The target was the tail assembly chaperone from Emilbogenvirinae, or possibly one domain of it.

Target sequence: MGTSFESLVSRAQKRNKGKNRKPFVLEIQDDDPITIAYPDAVKSMEYEAATTVREQIRILAGADYPRLMDLFRGEDISVVQILLTEMWDQWNDDSHDVPGGKEV

Starting antibody Fv, with heavy (H:) and light (L:) chains each numbered sequentially: VH: EVQLVESGGGLVQPGRSLRLSCAASGFTFRKHDMHWVRQVPGKGLEWVSGINQFSDFTGYVKSVKGRFTISRDNAKNSLYLQMNSLRAEDTALYYCVKGPDPPFPSPSSFSWGQGTLVTVSS VL: DIQMTQSPSTLSASVGDRVTITCRASQSIGRYLAWYQQKPGKAPKFLIYKASKLERGTPSRFSGSGDGTEFSLTISSLQPDDFATYYCLEYLGLQWTFGQGTKVEIK

The two are predicted to dock like this:
């Protein structure tokens, strides 16, 4: 008998328990925040295939991509690099290190 | 195991050029930002240059900007530093450094090579 | 550009002492601070990342703390192997900045 898809999902969820996979929230002064969801399997594969930083941002941001590009206009490139680092730092972090006493 | 092996150092006169190489193994090289850090013997550490995984962004300390060029070849797992118009103050031990960027899915940390010595003297 | 200021520059201590080294950033770097140990003739040895997380193999007597602009490295009970120079590194972006170092030497 074969492996069920539902079994794969359940086992993946157990393996990832404790990681902070909640959406990343970018707060913007005097404006609505931008919320970027942890990429699903398809977006993760697309992200891995990306060949530029701009493509990486587009894949993660989806519909918010134009708004992010407007925010980056006039800013040093390090802003983009830091944003990527912080998103993945959150999503790869174990619960013992970040969400312990914090409701998010 | 992460290994970073620098080469290409040596003794050169001021105004000359050298090309440093770093051969990387034991990790997925193409997914990591890479750096050159140098140290004058008996002195502190100085960041020299960095390059992101795609080579579409680079950075340099002010004293080398315009003279040094960082590059990488992801197919060969290699990092390079082209050093032109060398000066006496560029004399140092040059390290290849893998950053702790959150590479998917690695929990990896900083790794350093053993360094290659560059001596610039008249 | 971010400037990193370590203090003290030199610290004399005895085996068994509790030692604290501080590092201050000119602007907020979040928790993107690392600590390194270096002995003469050796490459720097990575101790702590993300301000407080111990690298694999770092003895538990080492601890780090801080967030934003103020950071410290503490050695709870100094051992003979701990006499060395210690550096902080901010790695918030692609450009890095080291502190100038703190030499811990035998009193």
């Amino acid at each position: 008998m074969g492996t069920s898809f539902e079994s794969l999902v359940s086992r993946a969820q157990k393996r990832n328990k404790g990681k902070n996979r909640k959406p990343f929230v970018l707060e913007i002064q005097d404006d609505d925040p931008i919320t970027i969801a942890y990429p699903d399997a398809v977006k993760s594969m697309e992200y891995e295939a990306a060949t530029t930083v701009r493509e990486q941002i587009r894949i993660l941001a989806g519909a918010d991509y134009p708004r992010l590009m407007d925010l980056f206009r006039g800013e040093d490139i390090s802003v983009v690099q830091i944003l990527l680092t912080e998103m993945w730092d959150q999503w790869n972090d174990d619960s013992h290190d970040v969400p312990g006493g914090k409701e998010v | 195991e992460v290994q970073l092996v620098e080469s290409g150092g040596g003794l050169v006169q001021p105004g000359r050029s050298l090309r440093l190489s770093c051969a990387a193994s034991g990790f997925t090289f193409r997914k990591h930002d890479m750096h050159w850090v140098r140290q004058v013997p008996g002195k502190g550490l100085e960041w020299v240059s960095g390059i992101n995984q795609f080579s579409d962004f680079t950075g340099y300390v002010k004293s080398v900007k315009g003279r040094f060029t960082i590059s990488r070849d992801n197919a060969k797992n290699s990092l390079y530093l082209q050093m032109n118009s060398l000066r006496a103050e560029d004399t140092a031990l040059y390290y290849c450094v893998k950053g702790p960027d959150p590479p998917f899915p690695s929990p990896s940390s900083f790794s350093w090579g053993q360094g290659t010595l560059v001596t610039v003297s008249s | 550009d971010i400037q990193m200021t370590q203090s003290p520059s030199t610290l004399s201590a005895s085996v068994g002492d509790r030692v604290t080294i501080t590092c201050r950033a000119s602007q907020s770097i979040g928790r993107y601070l690392a600590w390194y140990q270096q002995k003469p003739g050796k490459a720097p040895k990575f101790l702590i990342y993300k301000a407080s997380k111990l690298e694999r193999g770092t003895p538990s007597r080492f601890s780090g703390s801080g967030d934003g602009t103020e950071f410290s490295l503490t050695i709870s009970s100094l051992q003979p192997d701990d006499f060395a120079t210690y550096y902080c590194l901010e790695y918030l972006g692609l450009q890095w900045t080291f502190g100038q170092g703190t030499k811990v030497e035998i009193k």

All structures and binding effects described here came from computation, not experiment.

L:Gly93Thr, in CDR-L3, ranked higher than the starting antibody, which could not be placed reliably on the target. The new threonine rested against target Ile82. Its methyl group may have supplied a nonpolar contact that glycine could not, and this design became the baseline.

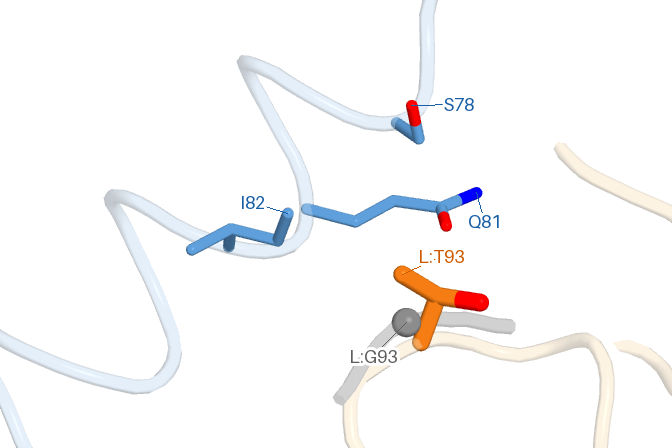
L:Gly93Thr is shown with target Ser78, Gln81 and Ile82, with the old side chain in gray, the new in orange and target residues in blue. Here and below, any dashes link polar atoms that lie close in one sampled model; only those that persist from model to model count as bonds in the text.

H:Pro105Gln, in CDR-H3, left the ranking about the same. Proline had lain against target Asn92, whereas glutamine only grazed target Glu48. The longer, polar side chain found no firm partner, and proline stayed.

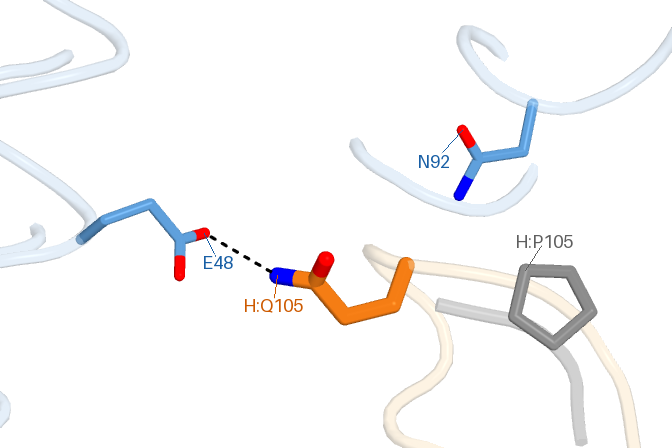
H:Pro105Gln is shown with target Glu48 and Asn92, with the old binder overlaid on the new pose.

H:Asp56Glu, in CDR-H2, was expected to enhance affinity and was kept. Both acids hydrogen-bonded to the backbone of target Val53, but glutamate also packed against target Thr52 and Val53. Its extra methylene probably let it cover more of this loop while preserving the bond.

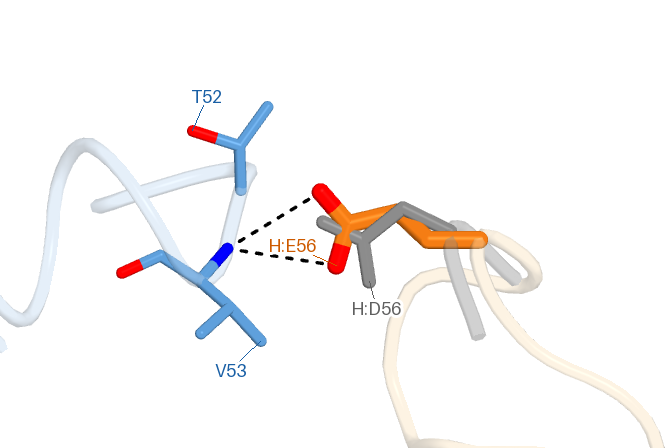
H:Asp56Glu is shown with target Thr52 and Val53.

H:Pro102Leu, in CDR-H3, ranked level with the baseline and was not adopted. A faint contact with target Asn92 gave way to equally faint ones with target Thr85 and Trp88, so the larger side chain apparently buried little extra surface.

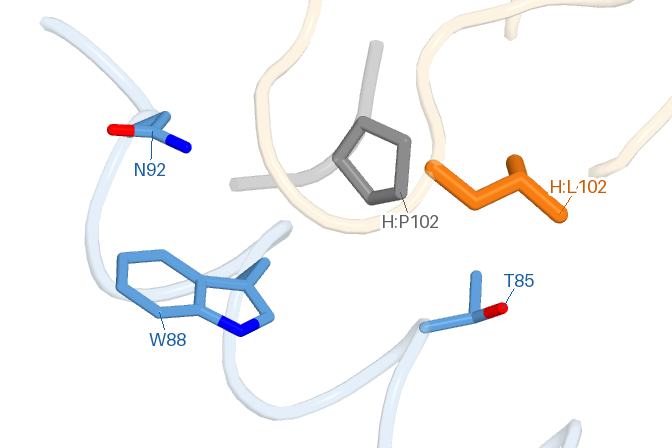
H:Pro102Leu is shown with target Thr85, Trp88 and Asn92.

H:Arg30Gly/H:Phe54Trp/H:Phe57Leu/L:Leu92Glu was far less likely to bind, by the model, and gave no dependable complex. In the baseline, which stood, H:Arg30 hydrogen-bonded to the backbone of target Glu48. H:Phe54 covered target Ala50 through Val53 and Gln56, H:Phe57 met target Val53 and Ile77, and L:Leu92 met target Ile82. Removing a hydrogen bond, reshaping two aromatic contacts or putting a charge beside isoleucine could each have hurt.

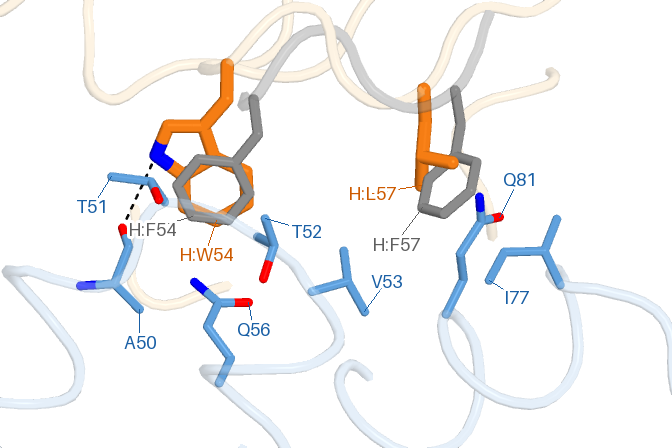
H:Phe54Trp/H:Phe57Leu is shown with target Ala50 through Val53, Gln56, Ile77 and Gln81.

H:Pro107Arg/L:Tyr32Ser ranked better, and both mutations were carried forward. Neither residue at H:107 held a lasting target contact. In CDR-L1, tyrosine had lain against target Thr85 and Asp89 and hydrogen-bonded to the latter, while serine scarcely reached either. L:Leu92 gained packing with target Thr85, but L:Lys53 lost its salt bridge to target Asp93. These changes, mostly losses, did not readily explain the improvement.

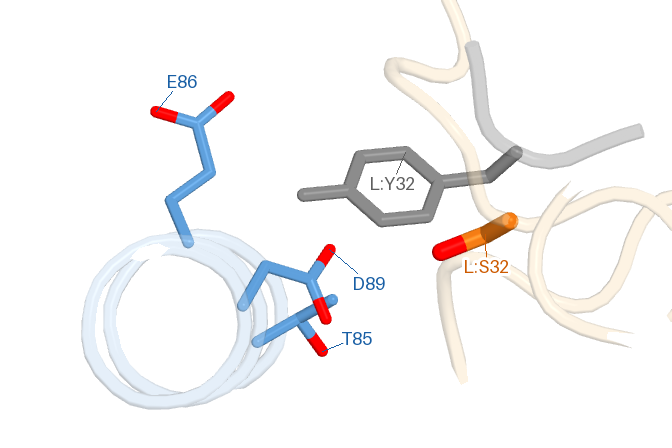
L:Tyr32Ser is shown with target Thr85, Glu86 and Asp89.

H:Pro102Leu, tried on this new baseline, again made no appreciable difference to the ranking. This time neither side chain engaged the target consistently, and proline remained.

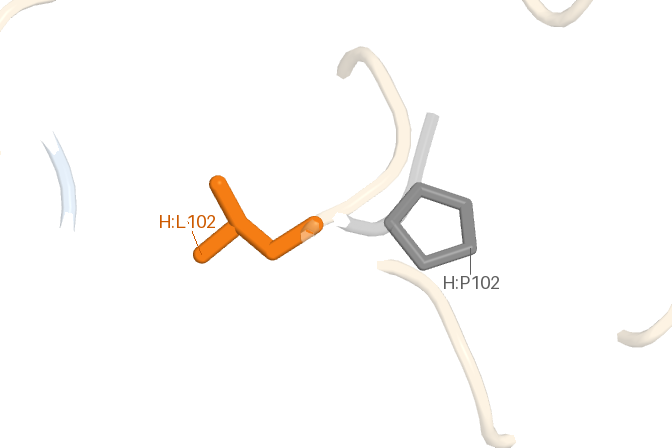
H:Pro102Leu is shown with no target residue near enough to draw.

H:Asn52Asp/H:Glu56Gln/L:Ser32Ala/L:Lys53His was expected to reduce affinity sharply and was dropped. Its binding mode was uncertain, leaving only the old contacts to interpret. H:Glu56 had held the target loop at Thr52 and Val53. The other contacts had been marginal: H:Asn52 with target Val53, L:Ser32 with target Thr85 and Asp89, and L:Lys53 with target Asn92. Moving a negative charge within CDR-H2 may have disturbed its fit, though no mutation was isolated.

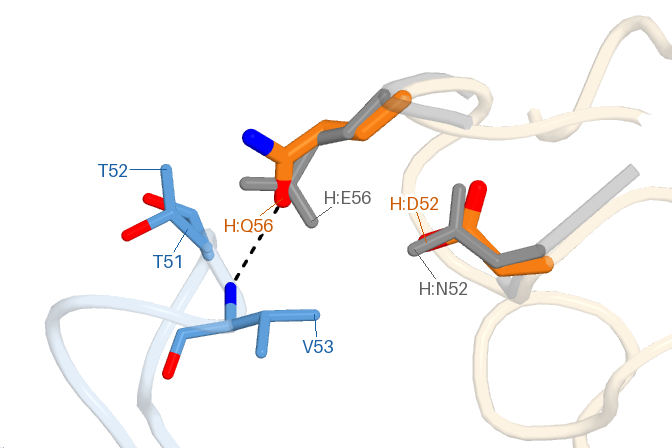
H:Asn52Asp/H:Glu56Gln is shown with target Thr51, Thr52 and Val53.

H:Glu56Arg/L:Ser32Arg/L:Lys50Leu/L:Leu94Ile ranked far lower, also without a credible placement, and was discarded. It reversed the charge beside target Thr52 and Val53, added bulk near target Thr85 and Asp89, and removed the lysine that formed a salt bridge with that aspartate. L:Leu94 had bonded to target Gln81 through its backbone, which isoleucine could in principle also do. The individual effects could not be separated.

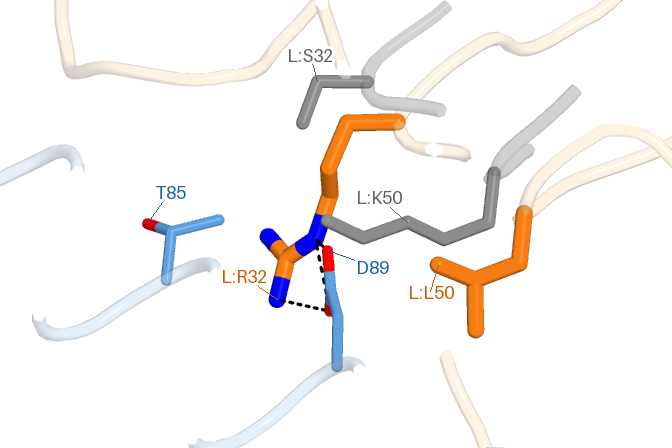
L:Ser32Arg/L:Lys50Leu is shown with target Thr85 and Asp89.

H:Gly99Ala/H:Ser106Arg/L:Glu55Gly was more likely to bind, by the model, and became the baseline. None of the old residues had a stable target contact. Of the new ones, only H:Arg106 did, lying against target Glu103 and forming a salt bridge with it. Nearby, H:Pro102 gained packing with target Trp88 and a backbone hydrogen bond to target Asn92. The charge pair or a better-seated CDR-H3 may have helped, but the credit belonged to the three mutations together.

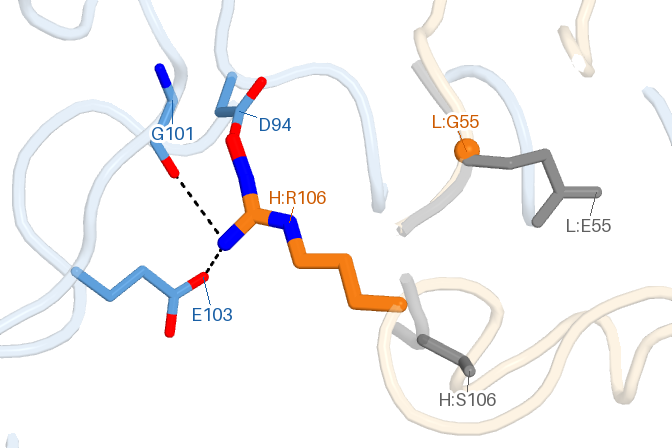
H:Ser106Arg/L:Glu55Gly is shown with target Asp94, Gly101 and Glu103.

With H:Arg30His/L:Thr93Ser, the antibody ranked worse, so neither mutation was kept. Histidine lost the light contact that arginine had made with target Glu48. Threonine had fitted against target Gln81 and Ile82, whereas serine only brushed the glutamine. This was consistent with a role for the threonine methyl group, although the heavy-chain mutation may have contributed.

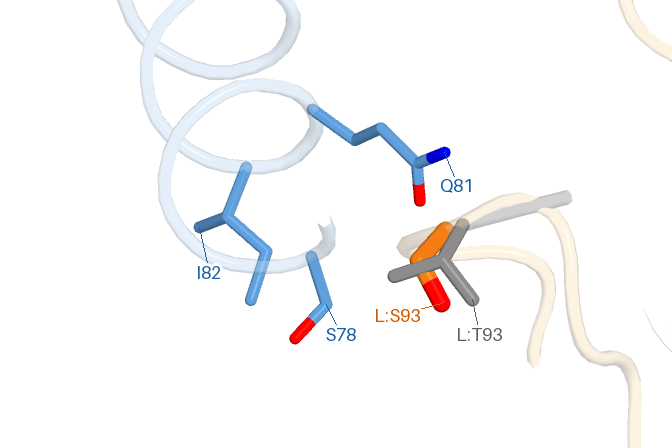
L:Thr93Ser is shown with target Ser78, Gln81 and Ile82.

H:Phe57Asp/H:Pro103Thr/H:Arg106Lys was expected to reduce affinity and was set aside. Aspartate traded the ring's contacts with target Val53 and Ile77 for a hydrogen bond to target Gln81. Threonine kept proline's contact with target Trp88 and added target Tyr47, but lysine did not sustain the salt bridge to target Glu103. The antibody also shifted, and H:Pro102 lost its packing with target Trp88. The new contacts apparently did not repay these losses.

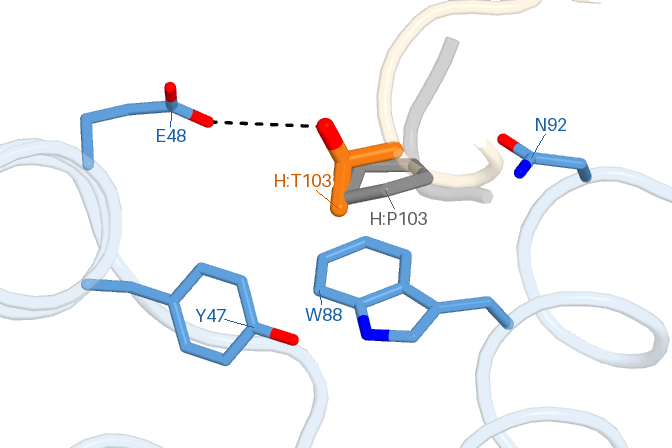
H:Pro103Thr is shown with target Tyr47, Glu48, Trp88 and Asn92.

L:Gln95Leu, in CDR-L3, ranked about even with the baseline. Neither the polar nor the nonpolar side chain made a persistent target contact, and glutamine was retained.

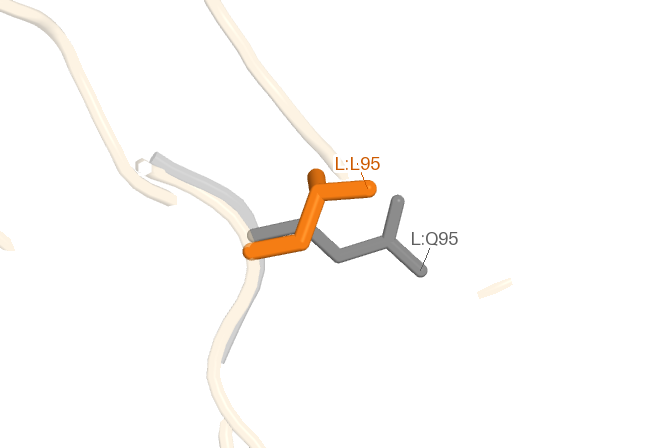
L:Gln95Leu is shown with no target residue near enough to draw.

H:Ser55Gly/H:Pro102Leu/H:Ser108Asp/L:Gly30Arg ranked higher and was adopted whole. H:Leu102 settled against Leu84, Thr85 and Trp88 on a target helix, where proline had packed only with the tryptophan. The backbone hydrogen bond to target Asn92 passed from H:102 to H:Pro103. L:Arg30 formed a salt bridge with target Glu86, which glycine had not reached, while H:55 and H:108 had no regular contacts before or after. Because leucine alone had twice been neutral, the gain probably depended on the accompanying mutations or on the altered baseline.

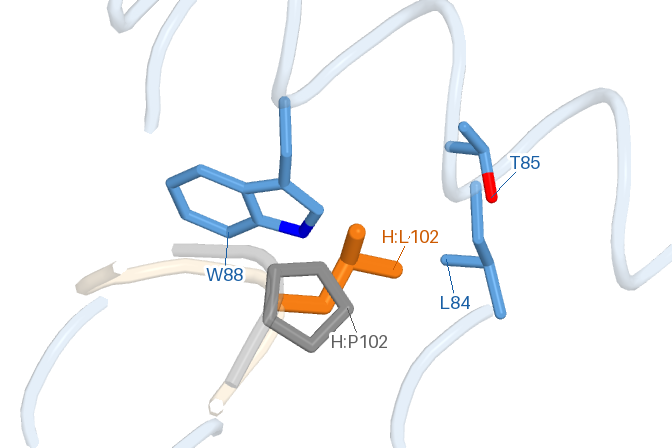
H:Pro102Leu is shown with target Leu84, Thr85 and Trp88.

H:Phe54Tyr/H:Phe57Gln/H:Pro105Gly/L:Lys50Leu ranked far worse and was rejected. Tyrosine preserved the ring's packing and added hydrogen bonds to target Gln56 and the target Ala50 backbone. Glutamine kept contact with target Ile77 and bonded to target Gln81, but lost target Val53. Glycine hardly reached target Asn92, where proline had rested, and leucine gave up the salt bridge and close contact with target Asp89. Elsewhere, H:Lys31 gained a hydrogen bond to the target Glu48 backbone, and H:Gln53 lost one to target Gln56. The added hydrogen bonds seemed a poor exchange for the lost packing and charge pairing.

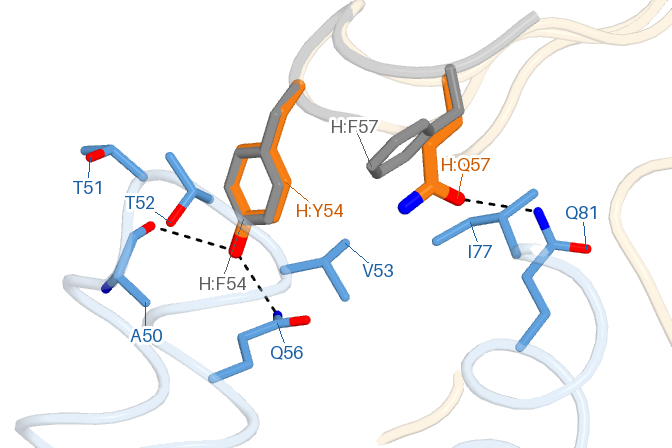
H:Phe54Tyr/H:Phe57Gln is shown with target Ala50 through Val53, Gln56, Ile77 and Gln81.

H:Phe57Ala was less likely to bind, by the model, so phenylalanine stayed. The ring had spanned target Val53 and Ile77, whereas alanine only skimmed target Ile77 and Gln81. The salt bridge from L:Arg30 to target Glu86 also disappeared. This single mutation suggested that the ring both filled a hydrophobic patch and steadied the wider interface.

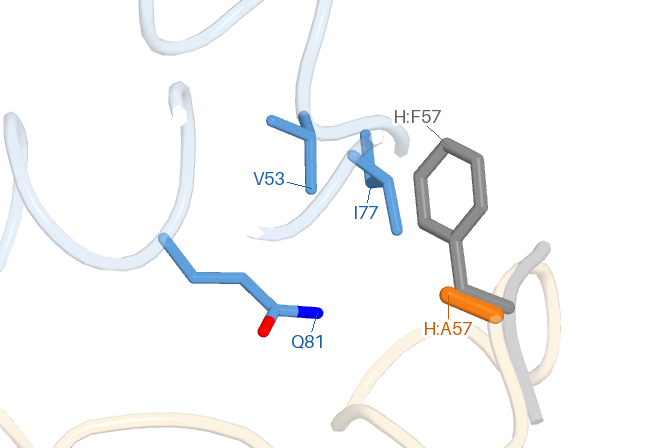
H:Phe57Ala is shown with target Val53, Ile77 and Gln81.

The best design overall was H:Ser55Gly/H:Asp56Glu/H:Gly99Ala/H:Pro102Leu/H:Ser106Arg/H:Pro107Arg/H:Ser108Asp combined with L:Gly30Arg/L:Tyr32Ser/L:Glu55Gly/L:Gly93Thr. It ranked far better than the start and had a confidently predicted interface.

Final sequence: VH: EVQLVESGGGLVQPGRSLRLSCAASGFTFRKHDMHWVRQVPGKGLEWVSGINQFGEFTGYVKSVKGRFTISRDNAKNSLYLQMNSLRAEDTALYYCVKAPDLPFPRRDSFSWGQGTLVTVSS VL: DIQMTQSPSTLSASVGDRVTITCRASQSIRRSLAWYQQKPGKAPKFLIYKASKLGRGTPSRFSGSGDGTEFSLTISSLQPDDFATYYCLEYLTLQWTFGQGTKVEIK

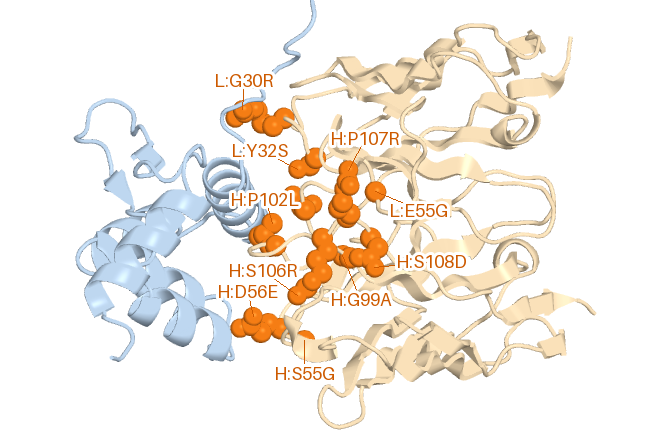
The whole final complex is shown with the target in pale blue, the binder in pale orange and side chains that differ from the start as orange spheres.

For this target, the predictions favored nonpolar packing in two areas, supported by polar contacts. In the first, the ring of H:Phe54 covered the target's Ala50 to Val53 loop, H:Phe57 bridged target Val53 and Ile77, and H:Glu56 was long enough to both pack and hydrogen-bond. The second lay mainly along the target helix from Gln81 to Asn92. It suited side chains with nonpolar surface: L:Leu92 and L:Thr93 at target Ile82, H:Leu102 and H:Pro103 at target Trp88, and H:Pro105 at target Asn92.

Around these areas, the predictions favored basic residues opposite the target's acids, pairing H:Lys31 with Glu48, L:Arg30 with Glu86 and L:Lys50 with Asp89. H:Phe104 also lay against target Glu48. Hydrogen bonds joined H:Arg30 to that residue's backbone, H:Gln53 to target Gln56, and the L:Leu94 backbone to target Gln81. The salt bridge from H:Arg106 to target Glu103 was not among the final contacts, making it a less certain guide.

The clearest thing to avoid was losing the ring at H:57, since every design that replaced it ranked lower, even when a hydrogen bond appeared instead. Removing the charge at L:50 or replacing the glutamate at H:56 also looked unfavorable, although both were seen only alongside other mutations.